# Fitting a minibinder to a four helix bundle protein

The binder covers a mostly helical surface of its target, a four helix bundle protein. Tyrosines and leucines lie among glutamates there, with a glutamine and a short loop to one side.

Target sequence: MEHKGYKKLRVWEEAHKLVLLVYKETKGFPREELFGLTSQLRRAVISVPANIVEGQVKNSRRSFIQFLNIANGSLVEVEYYLELAKELNFLTEKQFKKLDEQRIVVGGLLNGLIKFLRKP

Starting minibinder, 83 residues: SWADYAKALERKPTLLLILATAHAATAMAQNADTEEAKQGLREFQPILEKYLDRKLESTTDPGDRARLERAQRRLRKAIREMN

Structure prediction before any mutation:
């Protein structure tokens, strides 16, 4: 019955915040991107907290690290898409900086958690 | 537009931008529902593949090479299935 299979971690909370920021800032992207850049960026960013949760509920240190690495890979995809959106002028410099700074926060927390879990 | 994507790549043909463009093109091909969208992708594909090929020639890191090769395979598959 104890279906609290995961705790809210700071990394999850910051990843969730990044998701909300991405959805907010991509509302203004051109409509032709709805199934292109917009969908790819949104899919990648949602995958970050989803993999954190999935790893946590497995209740295995090795599995958790594995899913955190998957989350980290999705976060690298977010970096790709944010840079492209900036180069295409879909994001202002201010919008890009806000998103990229939050991405960096999540990345730092992911790497820190992986490093912690790898300690003997 | 794909012309804007091509301009971005011409200015800054980095690994990040090439991979992001390939992923976006792949997703658009998977969701193309008009002949105009499909034709735009057919015309853009050789331009994008030129950047992918050039980047592969200059990339020695096996992980980066694998990402580029996978992106190219996925792009080709998506365009093939779109047609």
């Amino acid at each position: 019955m104890e279906h609290k299979g995961y705790k809210k971690l700071r990394v999850w909370e910051e990843a969730h915040k990044l998701v909300l920021l991405v959805y907010k800032e991509t509302k203004g992207f051109p409509r032709e991107e709805l199934f292109g850049l917009t969908s790819q960026l949104r899919r990648a960013v949602i995958s970050v907290p989803a993999n954190i949760v999935e790893g946590q509920v497995k209740n295995s240190r090795r599995s958790f690290i594995q899913f955190l690495n998957i989350a980290n890979g999705s976060l690298v995809e977010v970096e790709y898409y944010l840079e492209l959106a900036k180069e295409l002028n879909f994001l202002t410099e201010k919008q890009f900086k806000k998103l990229d700074e939050q991405r960096i926060v999540v990345g730092g927390l992911l790497n820190g958690l992986i490093k912690f879990l790898r300690k003997p | 537009s794909w012309a804007d994507y091509a301009k971005a790549l011409e200015r800054k043909p980095t690994l990040l931008l090439i991979l992001a463009t390939a992923h976006a093109a792949t997703a658009m091909a998977q969701n193309a529902d008009t002949e105009e969208a499909k034709q735009g992708l057919r015309e853009f594909q050789p331009i994008l593949e030129k950047y992918l090929d050039r980047k592969l020639e200059s990339t020695t890191d096996p992980g980066d090479r694998a990402r580029l090769e996978r992106a190219q395979r996925r792009l080709r598959k998506a365009i093939r299935e779109m047609n």

The binder's second helix runs across target Y80, Y81 and L84 toward the loop holding F35 and G36. Binder Y5 reaches in from the first helix, while binder R11 and K12 form salt bridges with target E87. All structures and outcomes here are computed, so each shift in binding is a prediction rather than a measurement.

Each step makes one change to the current lead, initially the starting design, and only improvements are carried forward.

## N31G

What happens when binder N31, in the second helix, loses its side chain? N31G underperforms in silico. The asparagine rests against target F35, whereas the glycine variant cannot be placed reliably on the target. Losing that contact may matter, as may glycine's tendency to loosen helices.

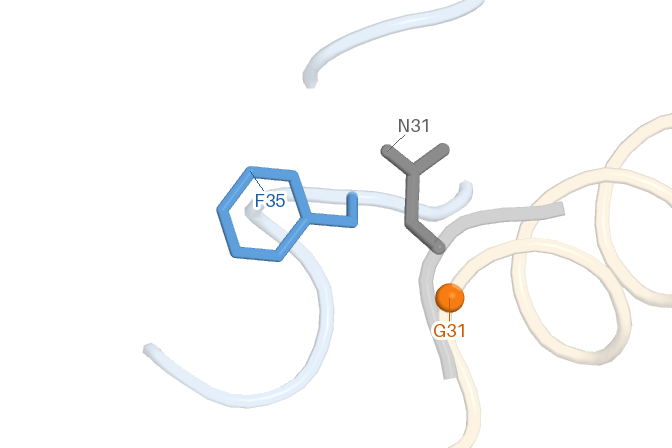
N31G beside target F35, with the old side chain in gray, the new in orange and the target in blue. Throughout, dashed lines are the polar contacts of just the one model drawn; the description keeps to bonds found in a majority of the models.

## L17Y

Can tyrosine replace leucine earlier in the same helix? The calculation disfavors L17Y. Binder L17 nestles against target E83, L84 and E87, and with tyrosine no convincing bound arrangement emerges. The longer, rigid ring probably fits this space poorly.

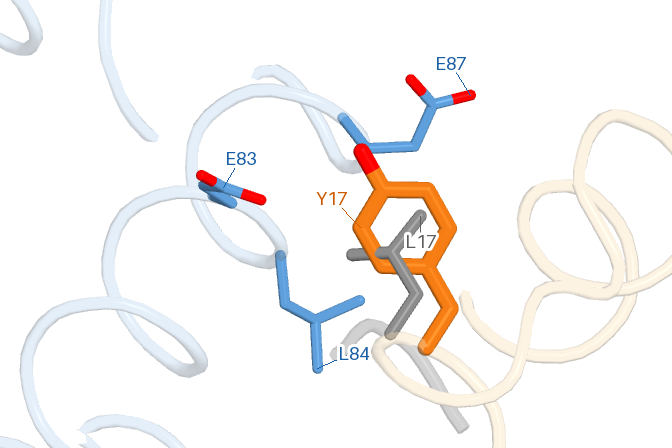
L17Y with target E83, L84 and E87.

## N31E

How does glutamate fare at binder position 31? N31E is predicted to boost binding and joins the current lead. Contact with target F35 gives way to a hydrogen bond with target Q40, whose amide is a natural partner for a carboxylate.

Elsewhere, binder H23 gains a hydrogen bond to target E77, while binder K12 loses its salt bridge to target E83 and binder Y5 and L16 shed some packing. The benefit may therefore reflect a wider adjustment of the interface.

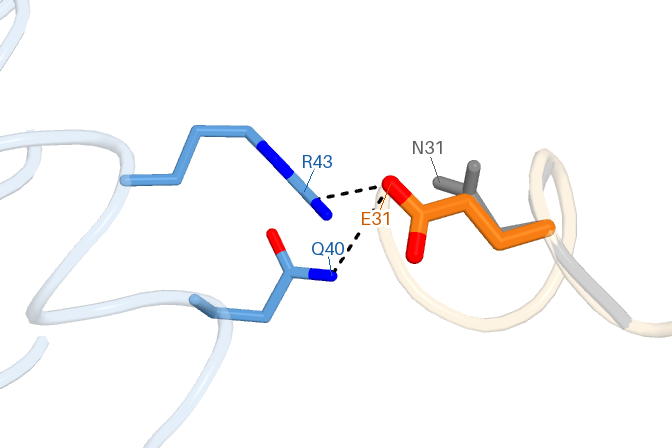
N31E near target Q40 and R43, with the old binder laid onto the new pose.

## T21V

What if a methyl replaces the hydroxyl of binder T21? T21V underperforms the current lead in silico. Both residues only graze target L84 from the second helix. Binder L16 regains contact with target E79, but binder A20 loses its packing against target L84, which may be the costlier shift.

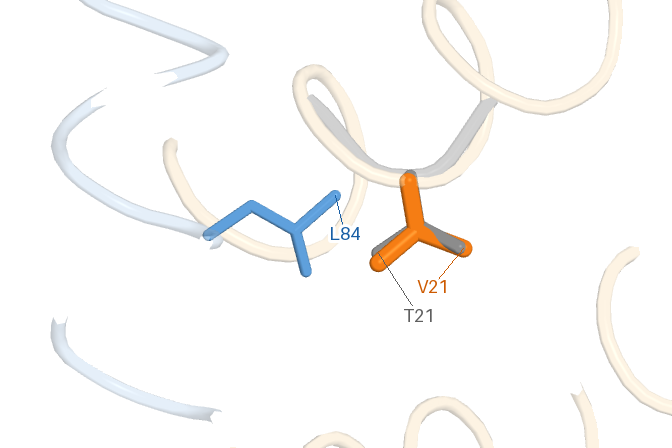
T21V beside target L84.

## D4P

Does proline suit position 4, early in the binder's first helix? D4P is favored by the calculation and is carried forward with N31E. Both side chains merely brush target L88, and binder L17 loses its packing against target L84, so the contacts do not explain the gain. Proline is often comfortable in a helix's first turn and might steady this one.

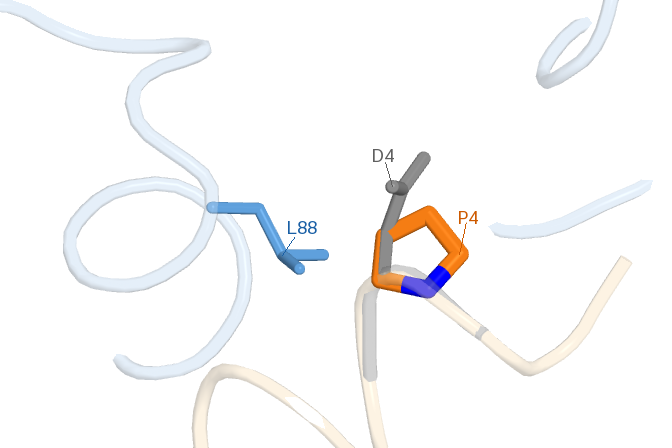
D4P beside target L88.

## Y5F

What does removing the hydroxyl from binder Y5 do? Y5F is predicted to diminish binding sharply. Phenylalanine still lies against target L84 and L88, but cannot make tyrosine's hydrogen bond to target E33. Since the ring contacts survive, that bond is the likeliest source of the difference.

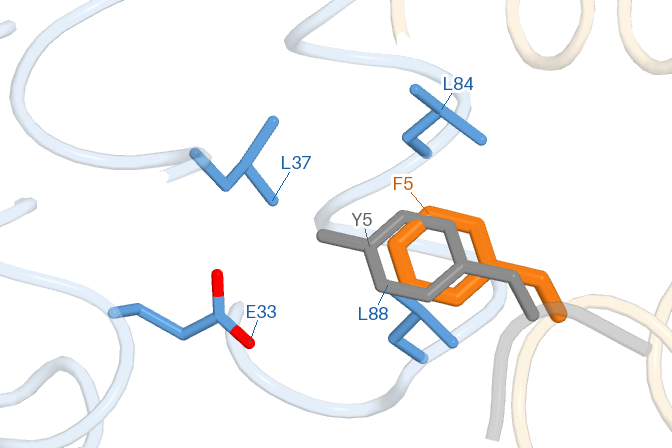
Y5F among target E33, L37, L84 and L88.

## A27L

How does a larger hydrophobic residue do at binder position 27? A27L underperforms badly in silico. The alanine sits on the second helix, just within reach of target Q40 and Y81, and the leucine variant yields no dependable complex. A light contact need not mean there is room to spare.

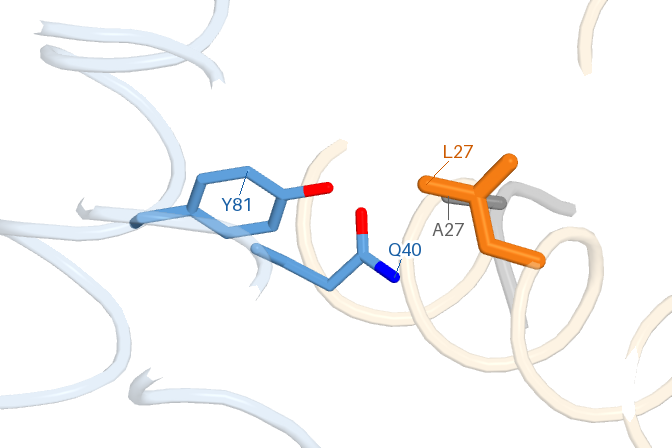
A27L with target Q40 and Y81.

## A24I

And isoleucine, one helical turn earlier? The calculation strongly disfavors A24I. Binder A24 only skims target Y81 and L84, while isoleucine presses against target L37, Q40 and Y81. Binder Y5 and L17 also recover packing, although binder H23 loses its packing against target E77.

Added contacts thus do not guarantee a better design. Isoleucine branches right next to the backbone, and bulk there may strain the helix or its seating.

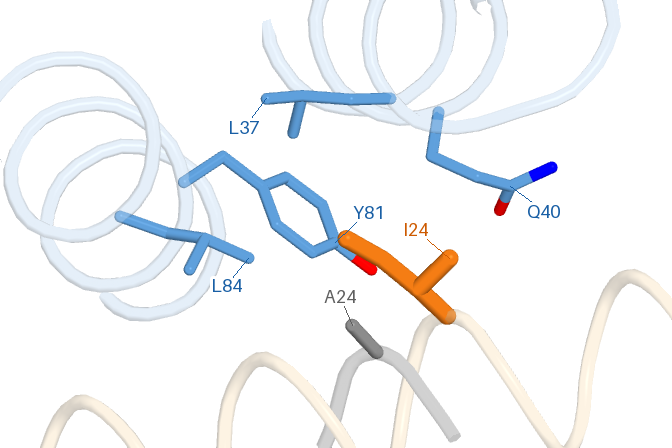
A24I among target L37, Q40, Y81 and L84.

## L17H

Would a ring smaller than tyrosine's serve at binder position 17? L17H is predicted to diminish binding greatly. In the current lead, leucine leans on target E87, while histidine leaves the binder's placement uncertain. Both rings tried here carry polar groups, so leucine's advantage could lie in its shape, its hydrophobicity or both.

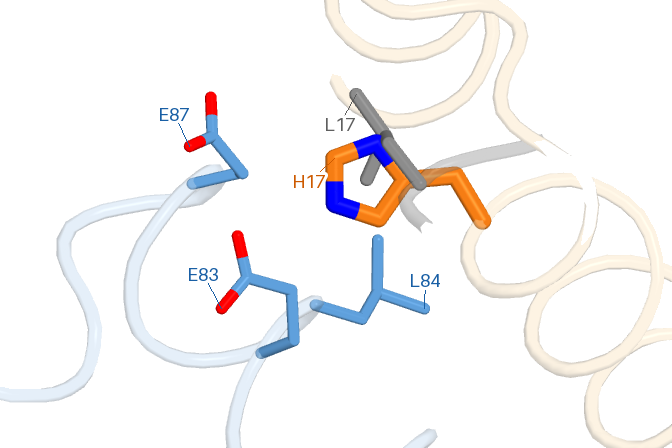
L17H with target E83, L84 and E87.

## L16A

What follows from trimming the neighboring binder L16 to alanine? L16A underperforms by a wide margin in silico. Leucine touches both target Y80 and E83, but alanine keeps only E83. The longer hydrocarbon chain seems valuable for covering the tyrosine ring.

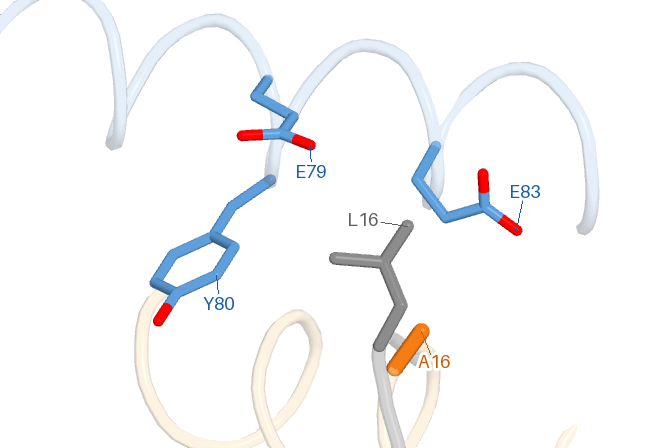
L16A with target E79, Y80 and E83.

## Y5Q

Can glutamine, also a hydrogen bond donor, stand in for binder Y5? Y5Q is heavily disfavored by the calculation. Tyrosine bonds to target E33 while resting on target L84 and L88, and the glutamine variant has no trustworthy bound model. Together with Y5F, this suggests that the position needs both ring and hydroxyl.

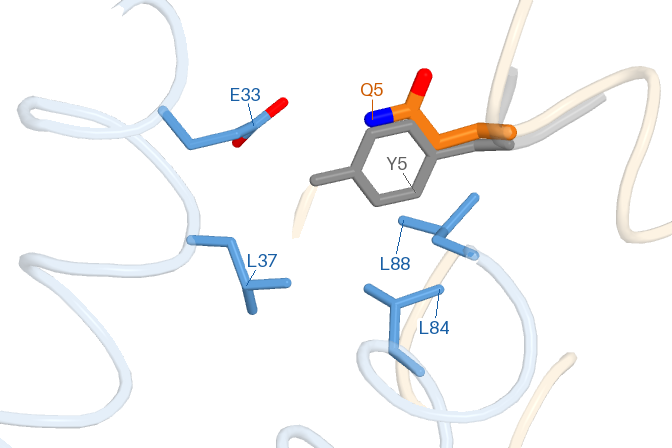
Y5Q among target E33, L37, L84 and L88.

## A20W

What does tryptophan do at position 20 of the binder's second helix? A20W is predicted to diminish binding severely. Alanine fits directly against target Y80 and L84, and with tryptophan the binder finds no clear seat. Where a methyl already reaches the target, an indole probably forces the helices apart.

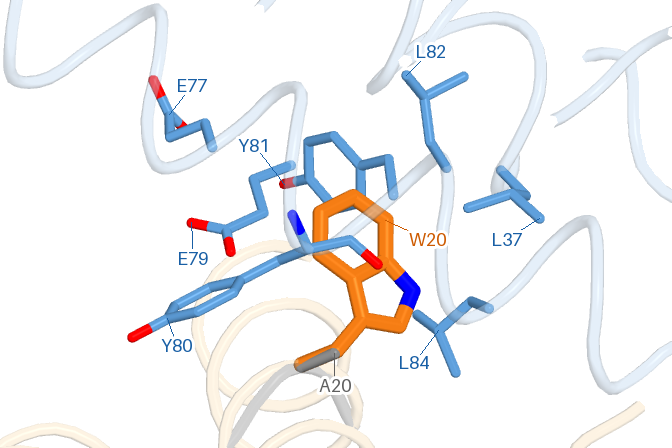
A20W laid onto the earlier design's pose, with target residues including Y80, Y81 and L84.

## M28Q

Is a polar side chain of similar length a match for binder M28? In silico, M28Q underperforms. Methionine extends from the second helix onto target G36, whereas glutamine makes only glancing contact with target F35, G36 and Q40. Glycine leaves the loop's backbone exposed, and a flexible, nonpolar chain may cover it better than an amide.

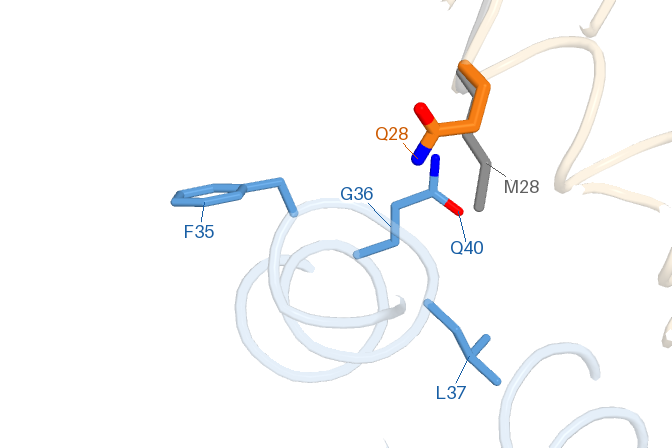
M28Q near target F35, G36, L37 and Q40.

## T21F

How does an aromatic ring fare at binder position 21? The calculation disfavors T21F by a large margin. Threonine hardly reaches target L84, and phenylalanine gives no reliable complex. Crowding is plausible, but the similarly sized valine also trails threonine, so the hydroxyl may matter too.

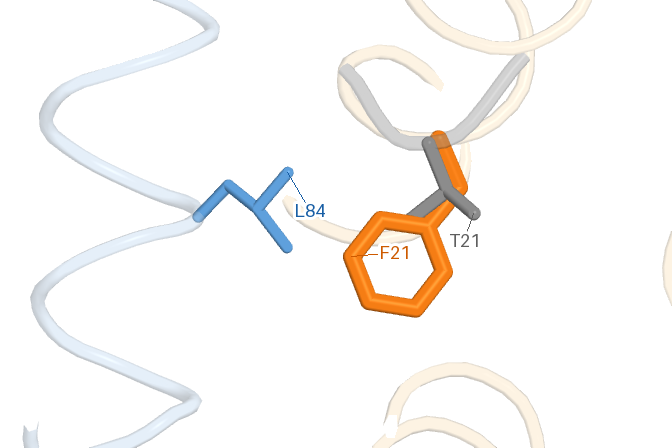
T21F beside target L84.

## M28A

What if binder M28 is shortened to alanine? M28A is predicted to diminish binding. The contact with target G36 disappears and nothing lasting replaces it, which suggests that reach is part of methionine's contribution.

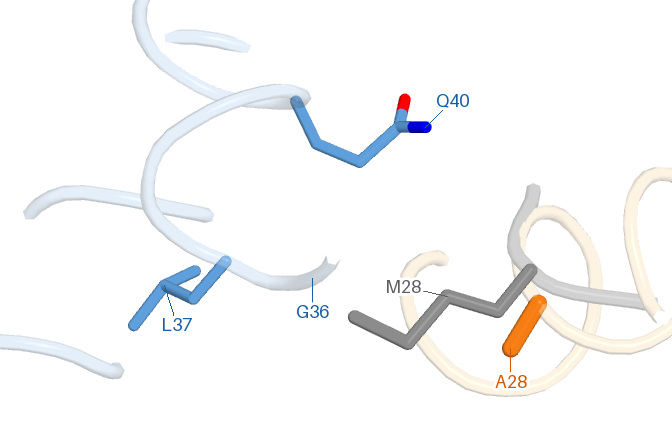
M28A near target G36, L37 and Q40.

## L16E

How does the interface respond to a negative charge at binder position 16? L16E greatly underperforms in silico. Glutamate keeps leucine's contact with target E83 but loses target Y80. Binder L19 also comes off that ring, and binder K12 loses its salt bridge to target E87, though binder M28 gains contact with target Q40.

As with alanine, uncovering target Y80 is a likely cost. Repulsion from target E79 and E83 may add to it.

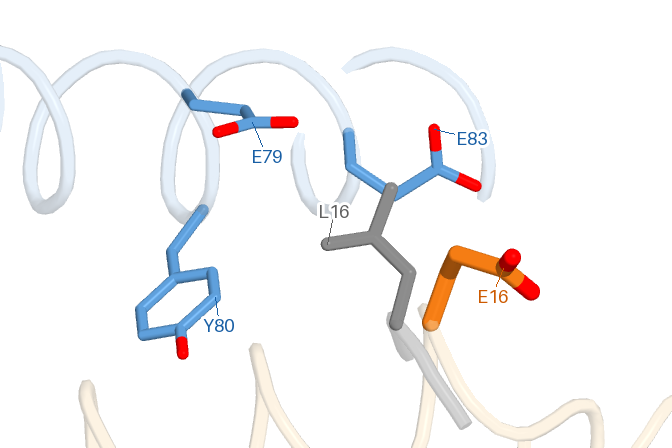
L16E with target E79, Y80 and E83.

## M28N

Does asparagine suit binder position 28? M28N is strongly disfavored by the calculation. Methionine's contact with target G36 is lost, and asparagine forms no persistent contact of its own. It is short, polar and a poor helix former, a combination that may explain why it costs more than glutamine or alanine.

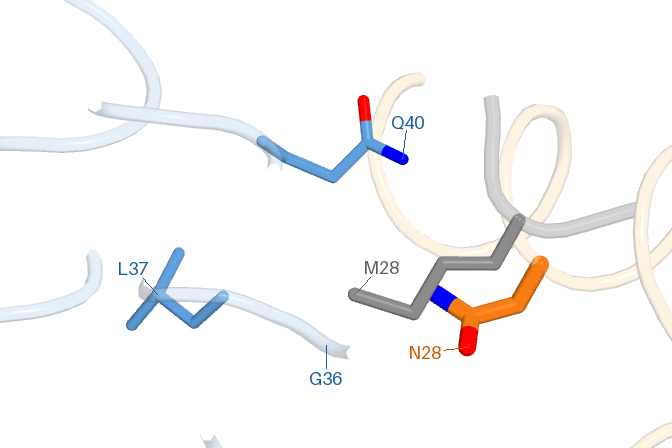
M28N near target G36, L37 and Q40.

## A24Y

What does tyrosine do at binder position 24? A24Y far outperforms the current lead in silico and is kept. Where alanine only skims target Y81 and L84, tyrosine settles against both, as well as target G36, L37 and Q40, and forms a hydrogen bond to the backbone of target L37. Binder L17 also regains its packing against target L84.

Size alone cannot explain this, given isoleucine's result. Tyrosine branches farther from the backbone, which probably lets its flat ring slip between the target's helices and present its hydroxyl to a partner.

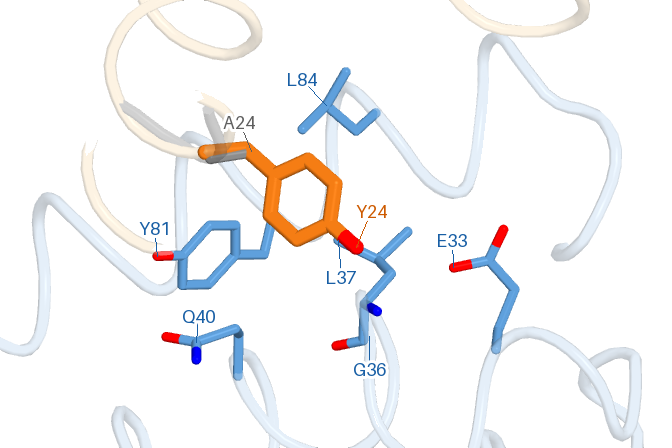
A24Y among target E33, G36, L37, Q40, Y81 and L84.

## D4P+A24Y+N31E

The best design of the series carries D4P+A24Y+N31E and is predicted to bind far better than the start.

Final sequence: SWAPYAKALERKPTLLLILATAHYATAMAQEADTEEAKQGLREFQPILEKYLDRKLESTTDPGDRARLERAQRRLRKAIREMN

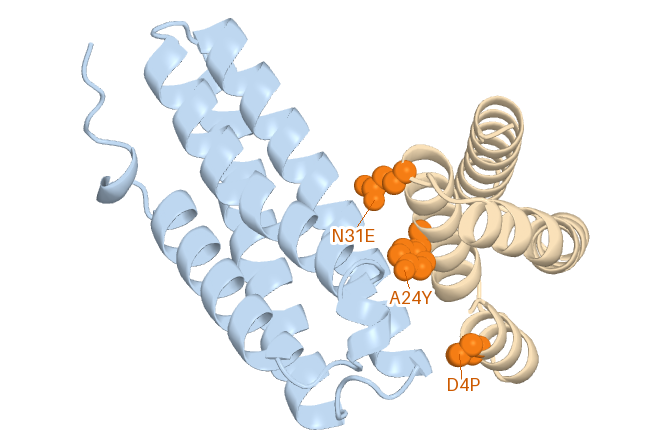
The final complex, with the target in pale blue, the binder in pale orange and the side chains of D4P+A24Y+N31E as orange spheres.

## What this target wants from a binder

The predictions favor a helix laid across target Y80, Y81 and L84, supported by binder tyrosines that combine packing with hydrogen bonding. Binder Y24 bonds to the backbone of target L37, and binder Y5 to target E33.

Along that binder helix, they favor leucines at 16 and 17, small alanines at 20 and 27, threonine at 21, methionine at 28 to cover target G36, and glutamate at 31 to meet target Q40. Proline at binder position 4 is also favored, for reasons the contacts leave open. Binder R11, K12, L19 and H23 contribute modelled contacts, but no alternatives are tested there.

On the binder, the predictions argue against added bulk at 20, 21 or 27, valine at 21, isoleucine at 24, polar rings at 17 and glycine at 31. They also disfavor short or polar replacements at 16 and 28, and giving up either the ring or the hydroxyl of binder Y5.